Fitting a helical minibinder to the surface of YbeY

The site considered here, on the endoribonuclease YbeY from Candidatus Uhrbacteria, poses a problem of mixed chemistry. Its strands and helices present aromatic and aliphatic side chains among acidic, basic and uncharged polar ones. Covering a nonpolar group is generally favorable, whereas covering a polar group strips away its water, a cost that must be repaid by a suitable partner. A binder has to manage both at once, in this case with only 63 residues. All structures and binding effects described here are computed predictions, not measurements.

The target sequence is: MIVFDIQQERLGEKKHLSDRWLQDLSRAMDRELGKSLKGIVSVAFVSAPRMRTITKEYKGEDHVSDILTFPLLAPRAWKRGEIIGEILLCHPRILKQAKEKKINPQSEIAFLLVHGVLHLCGMSHLTDRKLSHMIRAQKAILDQAGILYSL

The starting binder is: MKIEKLFKEAKRLLRNVKDEKEFKKVAALILAAFIKFYKRTGSVESKVYLIELRYIVKKREEQ

Backbone model:
């Protein structure tokens, strides 16, 4: 399963994601995809101004992203104990999105973490068909993890 | 702060080294230093610096 190496000091202590919660999410991904994914995904939460700067510098877009993914290894090279990719999350943006969707912020974080891992696997959403396929996979994974999410 | 200045210089060096063998040496030294800094501090800033530096190195190696 994927191991999340998550830096979450920017979250209040009561809002920290537990190791068990992250492991349950990782097991749900393996179960739904029908294979044991391998590797470490490095995760950090950043401020909105920092996310805007990073988005502009590395993606050429001048806005505040909710998530950025940085692949390091191609899926065929994924191995246990190796960092395969990295994820940046913007907590203020996620809170706004969760409020608009009327869902728990942790559920929005779960959705985005799964989204990021599926991107690292090479799943795309550049077309409507690929987007629909990705959304179905994300929903199935969240259901497997017992996480309520409105799509 | 001192680490932010070092991070900006590290990015500048990585983007300016033209020779491929020299780039590999510089990248290895920079990543090792920032991995050590992250292991010592555990801060969000140190992790984000390391994430950005890894991506810069990865994109260069793909060229």
């Amino acid at each position: 399963m994927i191991v999340f190496d998550i830096q979450q000091e920017r979250l209040g202590e009561k809002k920290h994601l537990s190791d068990r919660w992250l492991q349950d999410l990782s097991r749900a991904m393996d179960r739904e995809l029908g294979k044991s994914l391998k590797g470490i995904v490095s995760v950090a939460f950043v401020s909105a101004p920092r996310m805007r700067t990073i988005t502009k510098e590395y993606k050429g877009e001048d806005h505040v992203s909710d998530i950025l993914t940085f692949p390091l290894l191609a899926p065929r090279a994924w191995k246990r104990g190796e960092i395969i990719g990295e994820i940046l999350l913007c907590h203020p943006r996620i809170l706004k999105q969760a409020k608009e969707k009327k869902i728990n912020p942790q559920s929005e974080i779960a959705f985005l973490l799964v989204h990021g891992v599926l991107h690292l696997c090479g799943m795309s959403h550049l077309t409507d068909r690929k987007l629909s396929h990705m959304i179905r996979a994300q929903k199935a994974i969240l259901d497997q993890a017992g996480i309520l999410y409105s799509l | 702060m001192k680490i932010e200045k070092l991070f900006k210089e590290a990015k500048r060096l990585l983007r300016n080294v033209k020779d491929e063998k020299e780039f590999k040496k510089v990248a290895a030294l920079i990543l090792a230093a920032f991995i050590k800094f992250y292991k010592r501090t555990g801060s969000v800033e140190s992790k984000v610096y390391l994430i950005e530096l890894r991506y810069i190195v990865k994109k260069r190696e793909e060229q």

In the starting model, the binder lays its third helix across the site. At one end, binder G42, V44 and K47 meet the target around D5, Q7 and E9. Farther along, binder I51, Y55 and I56 face the region of target F70 and Y58, while binder E52 and R54 pair with target R50 and E86, respectively. From the binder's first helix, K11 and R15 reach target E57. Each variant is made from, and compared with, the best design so far, called the current lead.

S43A+R54F on the binder brings predicted binding down relative to the starting design. Binder S43, in a loop, only grazes target Q7 and E9, whereas R54 rests against target L72 and forms a salt bridge with E86. Phenylalanine cannot replace that charge pairing, which may account for the loss. However, the variant cannot be placed reliably on the target, and the two mutations are not separated. Neither is kept.

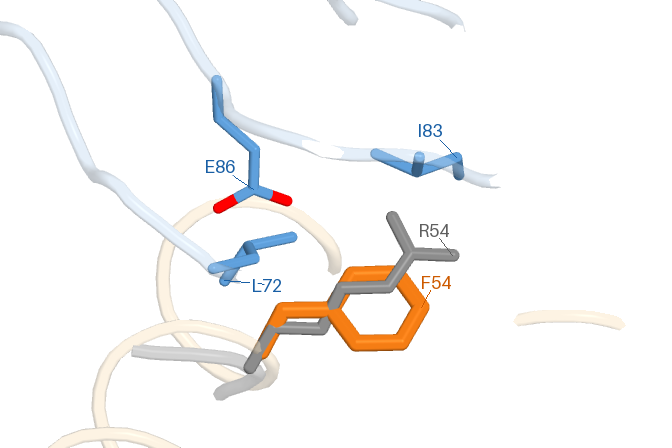
R54F is shown near target L72, I83 and E86, with the old side chain in gray, the new one in orange and target residues in blue. The close-ups each come from a single predicted structure, whose polar contacts are dashed; the description keeps to bonds found in a majority of the models.

The V44F+V48Y variant is evaluated next, and the computed verdict is strongly detrimental. Near the start of the third helix, binder V44 touches target Q7, E9 and R10, and binder V48 sits just within reach of a patch that includes target A44, V46 and L88. Two aromatic rings plausibly need more room than this space offers. With no dependable model of the complex, crowding remains an inference, and either mutation could be responsible.

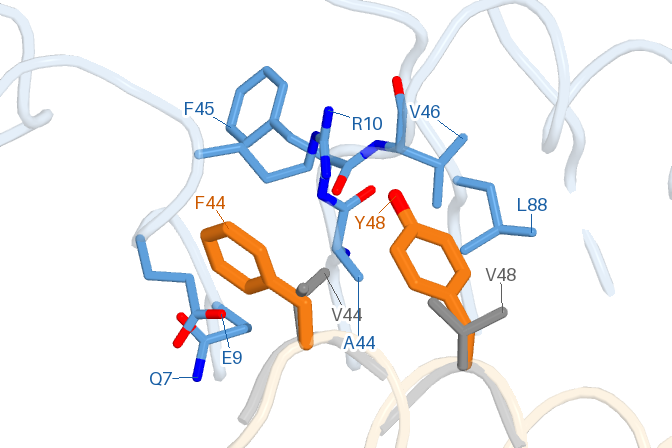
V44F+V48Y is laid onto the earlier design's pose, beside target Q7, E9, R10, A44, V46 and L88.

For the E52R variant, the predicted affinity declines sharply. Binder E52, midway along the third helix, forms a salt bridge with target R50, lies against I54 and Y58, and hydrogen bonds to Y58. It also sits near target E57, so a positive charge might look attractive. Yet arginine would face the like charge of R50. No trustworthy arrangement emerges for this variant, but the result suggests that the glutamate's partners outweigh its unfavorable neighbor.

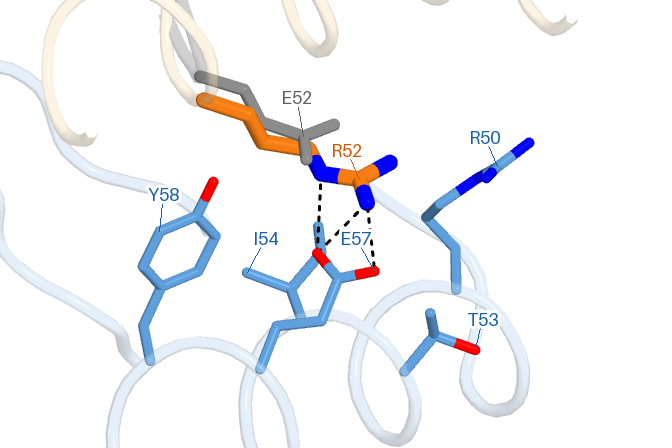
E52R is shown with target R50, I54, E57 and Y58.

When it comes to Y55I, modelled binding to the target gets worse. Binder Y55 lies against the aromatic target residues Y58 and F70, and isoleucine still reaches both. Nearby, binder I51 gains contact with target L88 but loses F70. A compact aliphatic group probably covers the aromatic pair less well than a broad ring, and the shift at I51 may add to the cost.

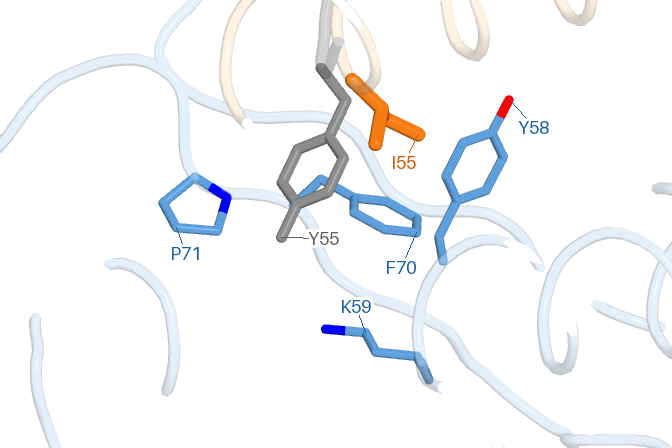
Y55I is shown with target Y58, K59, F70 and P71.

I51H greatly weakens predicted binding. Binder I51 faces the target's strands, touching F70 and E86. Histidine replaces a branched hydrocarbon with a flat, polar ring whose nitrogens need hydrogen bonding partners when buried. That mismatch is a reasonable explanation, although the variant's placement is too uncertain to reveal new contacts. The starting design remains the current lead.

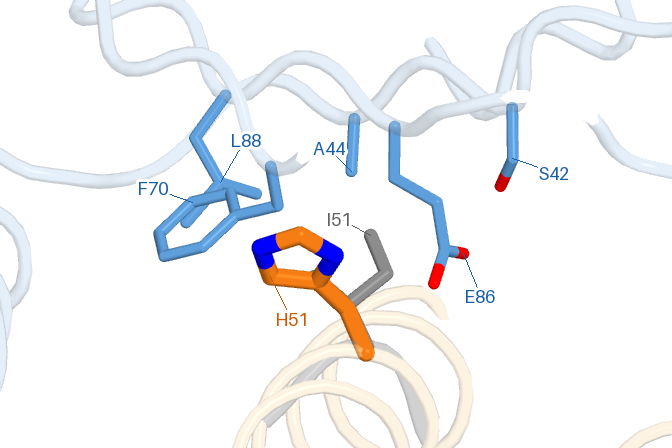
I51H is laid onto the earlier design's pose, among target S42, A44, F70, E86 and L88.

V44S on the binder sends predicted binding up relative to the current lead. Serine keeps the backbone hydrogen bond to target E9 and the contact with R10, while giving up the valine's packing against Q7 and E9. Elsewhere, binder Y38 in the second helix gains a hydrogen bond to target Q7, and binder I51 now reaches target L88. A small hydroxyl side chain probably suits this polar corner better than a hydrocarbon, and serine is also generally comfortable at the beginning of a helix. V44S is carried forward.

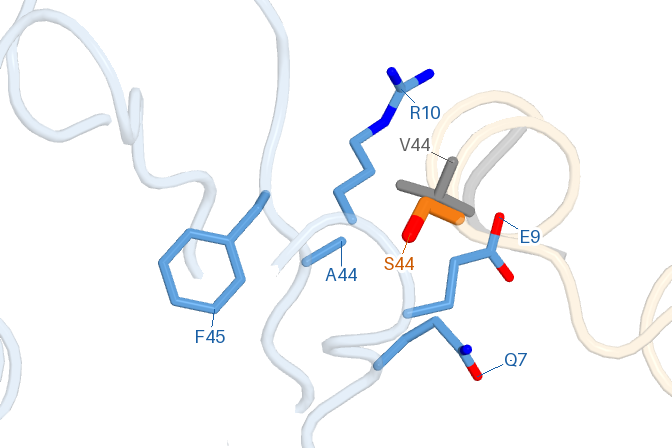
V44S is shown with target Q7, E9, R10, A44 and F45.

The computed verdict on the K58Y variant is that it is inconsequential. In the current lead, binder K58 lies late in the third helix and touches target L72. Tyrosine touches both L72 and P71, but a salt bridge between binder E45 and target R10 disappears. The changes may offset each other, or both may matter little. Lysine stays.

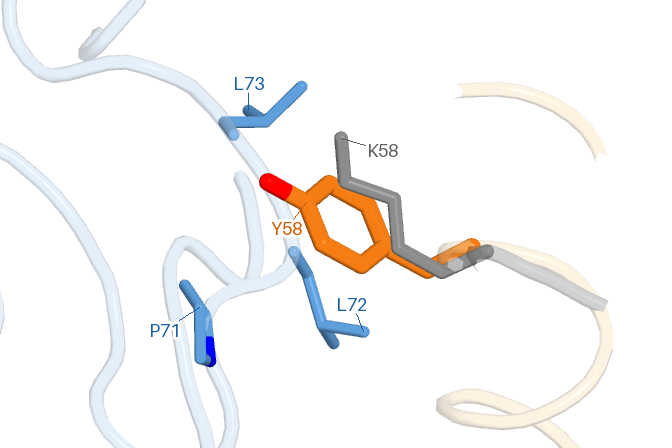
K58Y is shown with target P71, L72 and L73.

For the S43T+Y55W variant, the predicted affinity improves. Binder T43, like the serine before it, only brushes target Q7 and E9. Binder W55 preserves the contacts with target Y58 and F70 and extends to P71. The gain comes even though binder E45 loses its salt bridge to target R10 and binder R54 loses contact with target L72. Wider coverage by the indole ring is an appealing explanation, consistent with the poorer result for isoleucine, but neither mutation is tested alone. Both join V44S in the current lead.

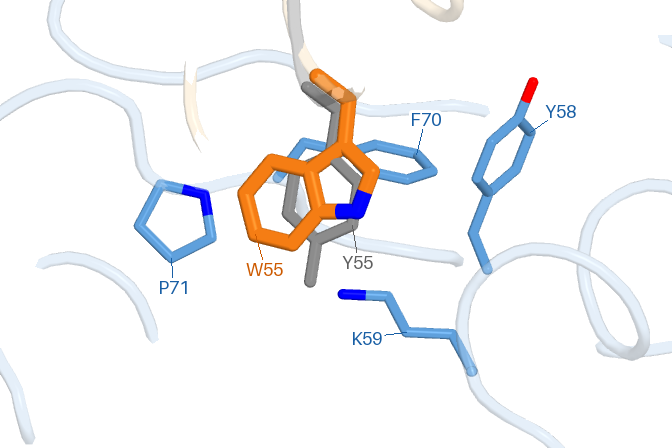
Y55W is shown with target Y58, K59, F70 and P71.

With I51M+K58Y, modelled binding to the target gets worse. Binder I51 touches target F70, E86 and L88, and methionine keeps the last two while exchanging F70 for A44. The new binder tyrosine again adds target P71, and binder K47 loses its packing against target V43. Since K58Y made little difference in the previous lead, suspicion falls on the methionine, though this pair cannot establish that by itself.

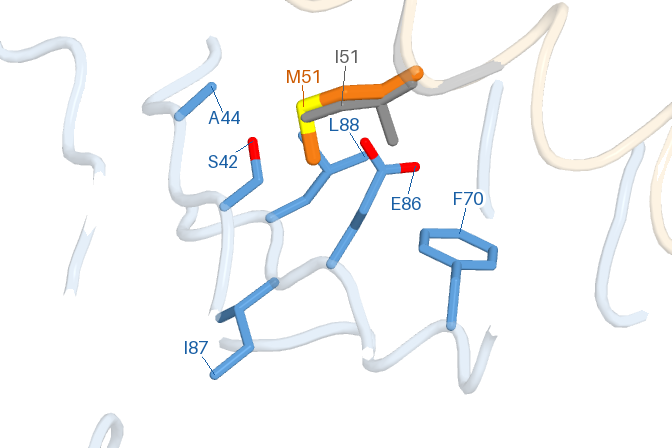
I51M is shown with target A44, F70, E86 and L88.

I51M alone weakens predicted binding. Once more the side chain leaves target F70 for A44, and this time it loses L88 as well. Binder W55 gives up target P71 while gaining contact with L88 and a hydrogen bond to E86, and binder K58 gains a hydrogen bond to the backbone of target L72. These additions do not rescue the variant. Methionine is nonpolar too, so the likely issue is shape: a flexible, unbranched chain does not fill the same space as isoleucine.

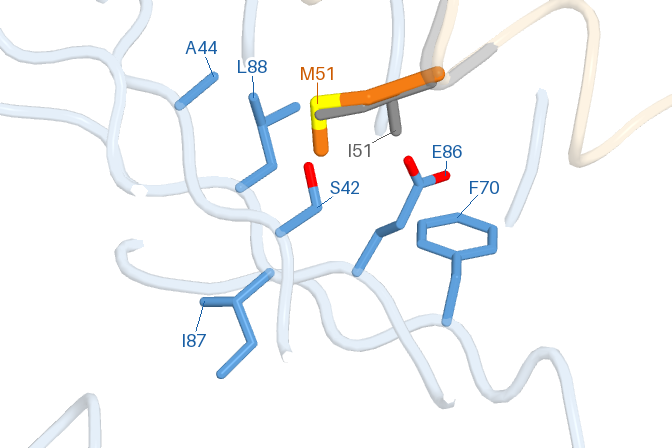
I51M is shown among target S42, A44, F70, E86, I87 and L88.

K58Y alone, now on the binder that carries W55, leaves predicted binding level with the current lead. Tyrosine again adds target P71 to the existing contact with L72, and nothing else changes. The same outcome in two backgrounds suggests that extra contact at this edge of the interface is worth little. The mutation is not adopted.

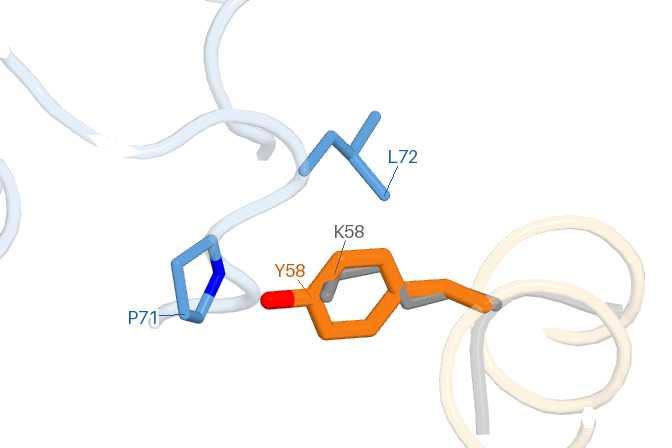
K58Y is shown beside target P71 and L72.

The K21E variant is predicted to be inconsequential. Binder position 21 lies in the second helix, and neither lysine nor glutamate makes a lasting contact with the target there. Unlike the reversal at binder E52, this change of charge has no partner across the interface to disturb. The current lead keeps K21.

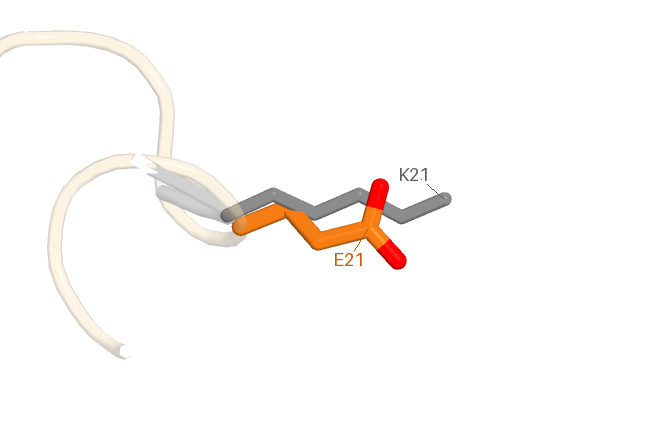
K21E is shown on the binder, with no target residue close enough to be drawn.

For the K11Y variant, the computed affinity declines. Binder K11 reaches from the first helix to form a salt bridge with target E57. Tyrosine still hydrogen bonds to E57 but carries no charge. Binder E52 is also no longer close to the like charge of target E57, a relief that evidently does not compensate. The inference is that this carboxylate is better served by a cation than by a neutral donor.

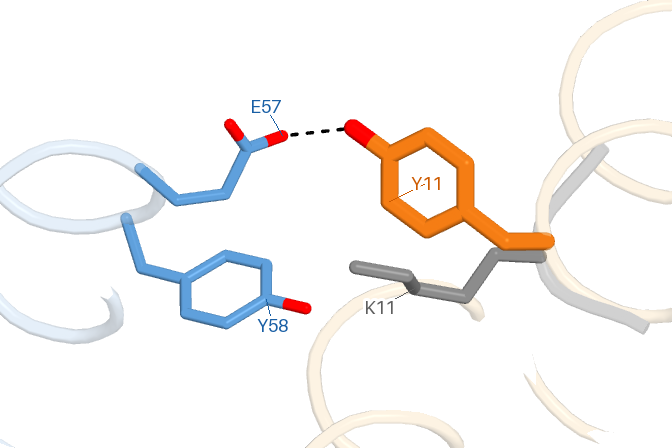
K11Y is shown with target E57 and Y58.

When it comes to I56L, predicted binding gets worse. Binder I56 leans against target Y58, whereas leucine makes no persistent contact with the target. The two side chains are isomers, differing in where they branch. Branching next to the backbone appears to hold hydrocarbon where the target's ring can meet it, so even this conservative exchange has a cost.

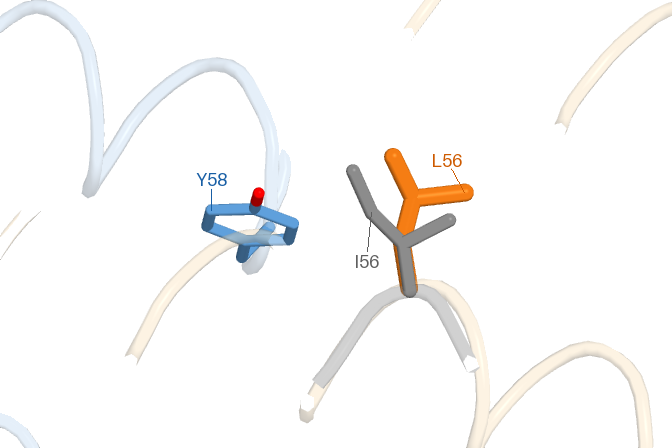
I56L is shown beside target Y58.

I51M+I56V weakens modelled binding. Binder V56, branched like isoleucine, keeps the contact with target Y58, while M51 again trades target F70 for A44. Binder E52 loses its hydrogen bond to target Y58 and binder K47 its packing against target S42, although binder K58 gains a hydrogen bond to the backbone of target L72. Because I51M is unfavorable by itself, the effect of the valine remains unknown.

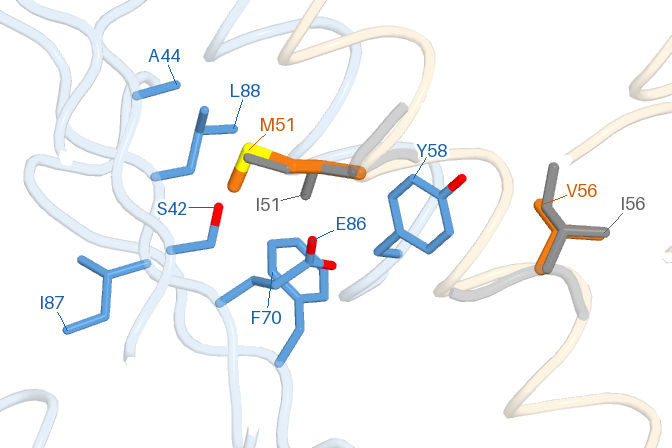
I51M+I56V is shown with target A44, Y58, F70, E86 and L88.

G42R+I51K on the binder takes predicted binding far below that of the current lead. Binder G42, in the loop before the third helix, makes a backbone hydrogen bond to target Q7, and arginine may not tolerate the same loop geometry. Lysine at binder position 51 might seem a partner for target E86, but it would also bring a charge against the nonpolar F70 and L88. The complex cannot be modelled with confidence, so both explanations are conjecture.

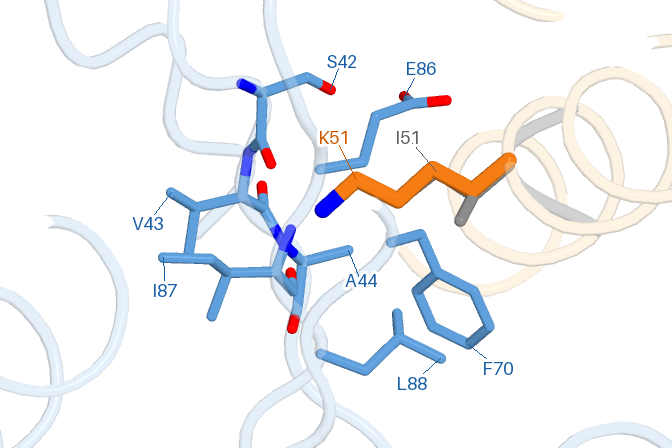
I51K is laid onto the earlier design's pose, near target A44, F70, E86 and L88.

The computed verdict on the Y38I+I51T variant is severely detrimental. Binder Y38 both touches and hydrogen bonds to target Q7, and isoleucine there has no lasting contact. Binder T51 retains target F70, E86 and L88 and even adds a hydrogen bond to E86. Binder V48, R54 and K58 gain packing too, but K47 loses its hydrogen bonds to target S42 and the backbone of V43. The loss could arise from this weakened polar network, from a smaller and more polar residue at position 51, or from both.

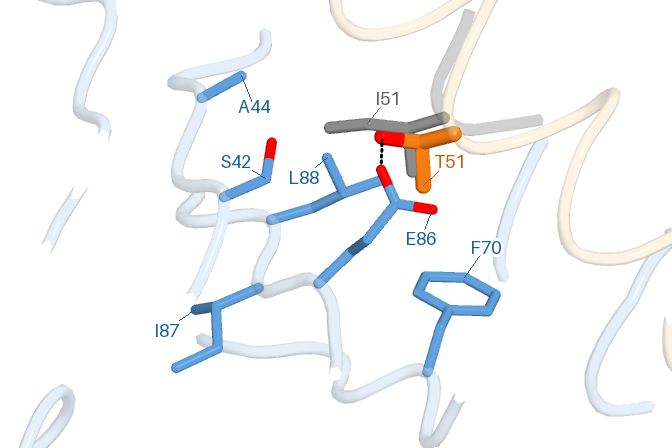
I51T is shown with target S42, A44, F70, E86 and L88.

For the E52Y variant, the predicted affinity declines steeply. The binder's new tyrosine touches target I54 and E57 and hydrogen bonds to E57, but the salt bridge to R50 and the interactions with Y58 are gone. Binder I56 also loses target Y58, and binder W55 exchanges target P71 for E57. A new salt bridge from binder E4 to target R50 and a hydrogen bond from binder S44 to the backbone of target Q7 do not make up the difference. Together with E52R, this suggests that the site favors a carboxylate positioned to engage both R50 and Y58.

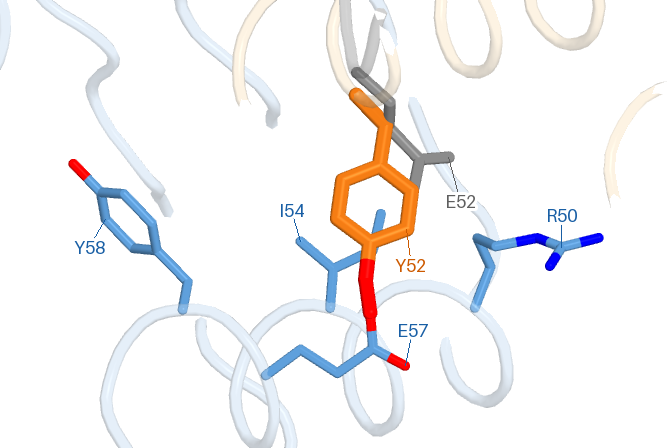
E52Y is shown with target R50, I54, E57 and Y58.

The best design overall carries S43T+V44S+Y55W and is predicted to bind far better than the starting design, with a confidently modelled interface. Its sequence is: MKIEKLFKEAKRLLRNVKDEKEFKKVAALILAAFIKFYKRTGTSESKVYLIELRWIVKKREEQ

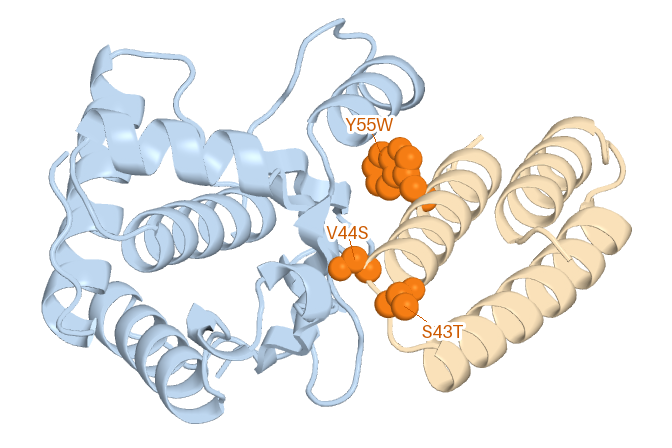
The final complex is shown with the target in pale blue, the binder in pale orange and the side chains that differ from the start as orange spheres.

Against this target, the predictions favor a helix with a closely fitted nonpolar center. Binder position 51 does best with isoleucine, set against target F70, E86 and L88. Position 55 suits a broad aromatic ring over target Y58 and F70, with tryptophan also reaching P71, and position 56 suits isoleucine beside target Y58.

Around that center, the predictions favor matched polar groups: glutamate at binder position 52 for target R50 and Y58, a positive charge at position 11 for target E57, and a small polar residue at position 44 beside target E9. The final model also has binder Y38 and G42 bonded to target Q7, K47 to target D5, S42 and V43, R15 to target E57, and R54 to target E86. These are sensible to preserve, although no variant isolates their contributions.

Binder positions 21 and 58 tolerate the mutations tried, without predicted benefit. The changes to avoid are replacing the charges at binder positions 11 and 52, putting flexible or polar residues at 51, removing the ring at 55, using leucine at 56, and placing bulky rings at 44 and 48 together.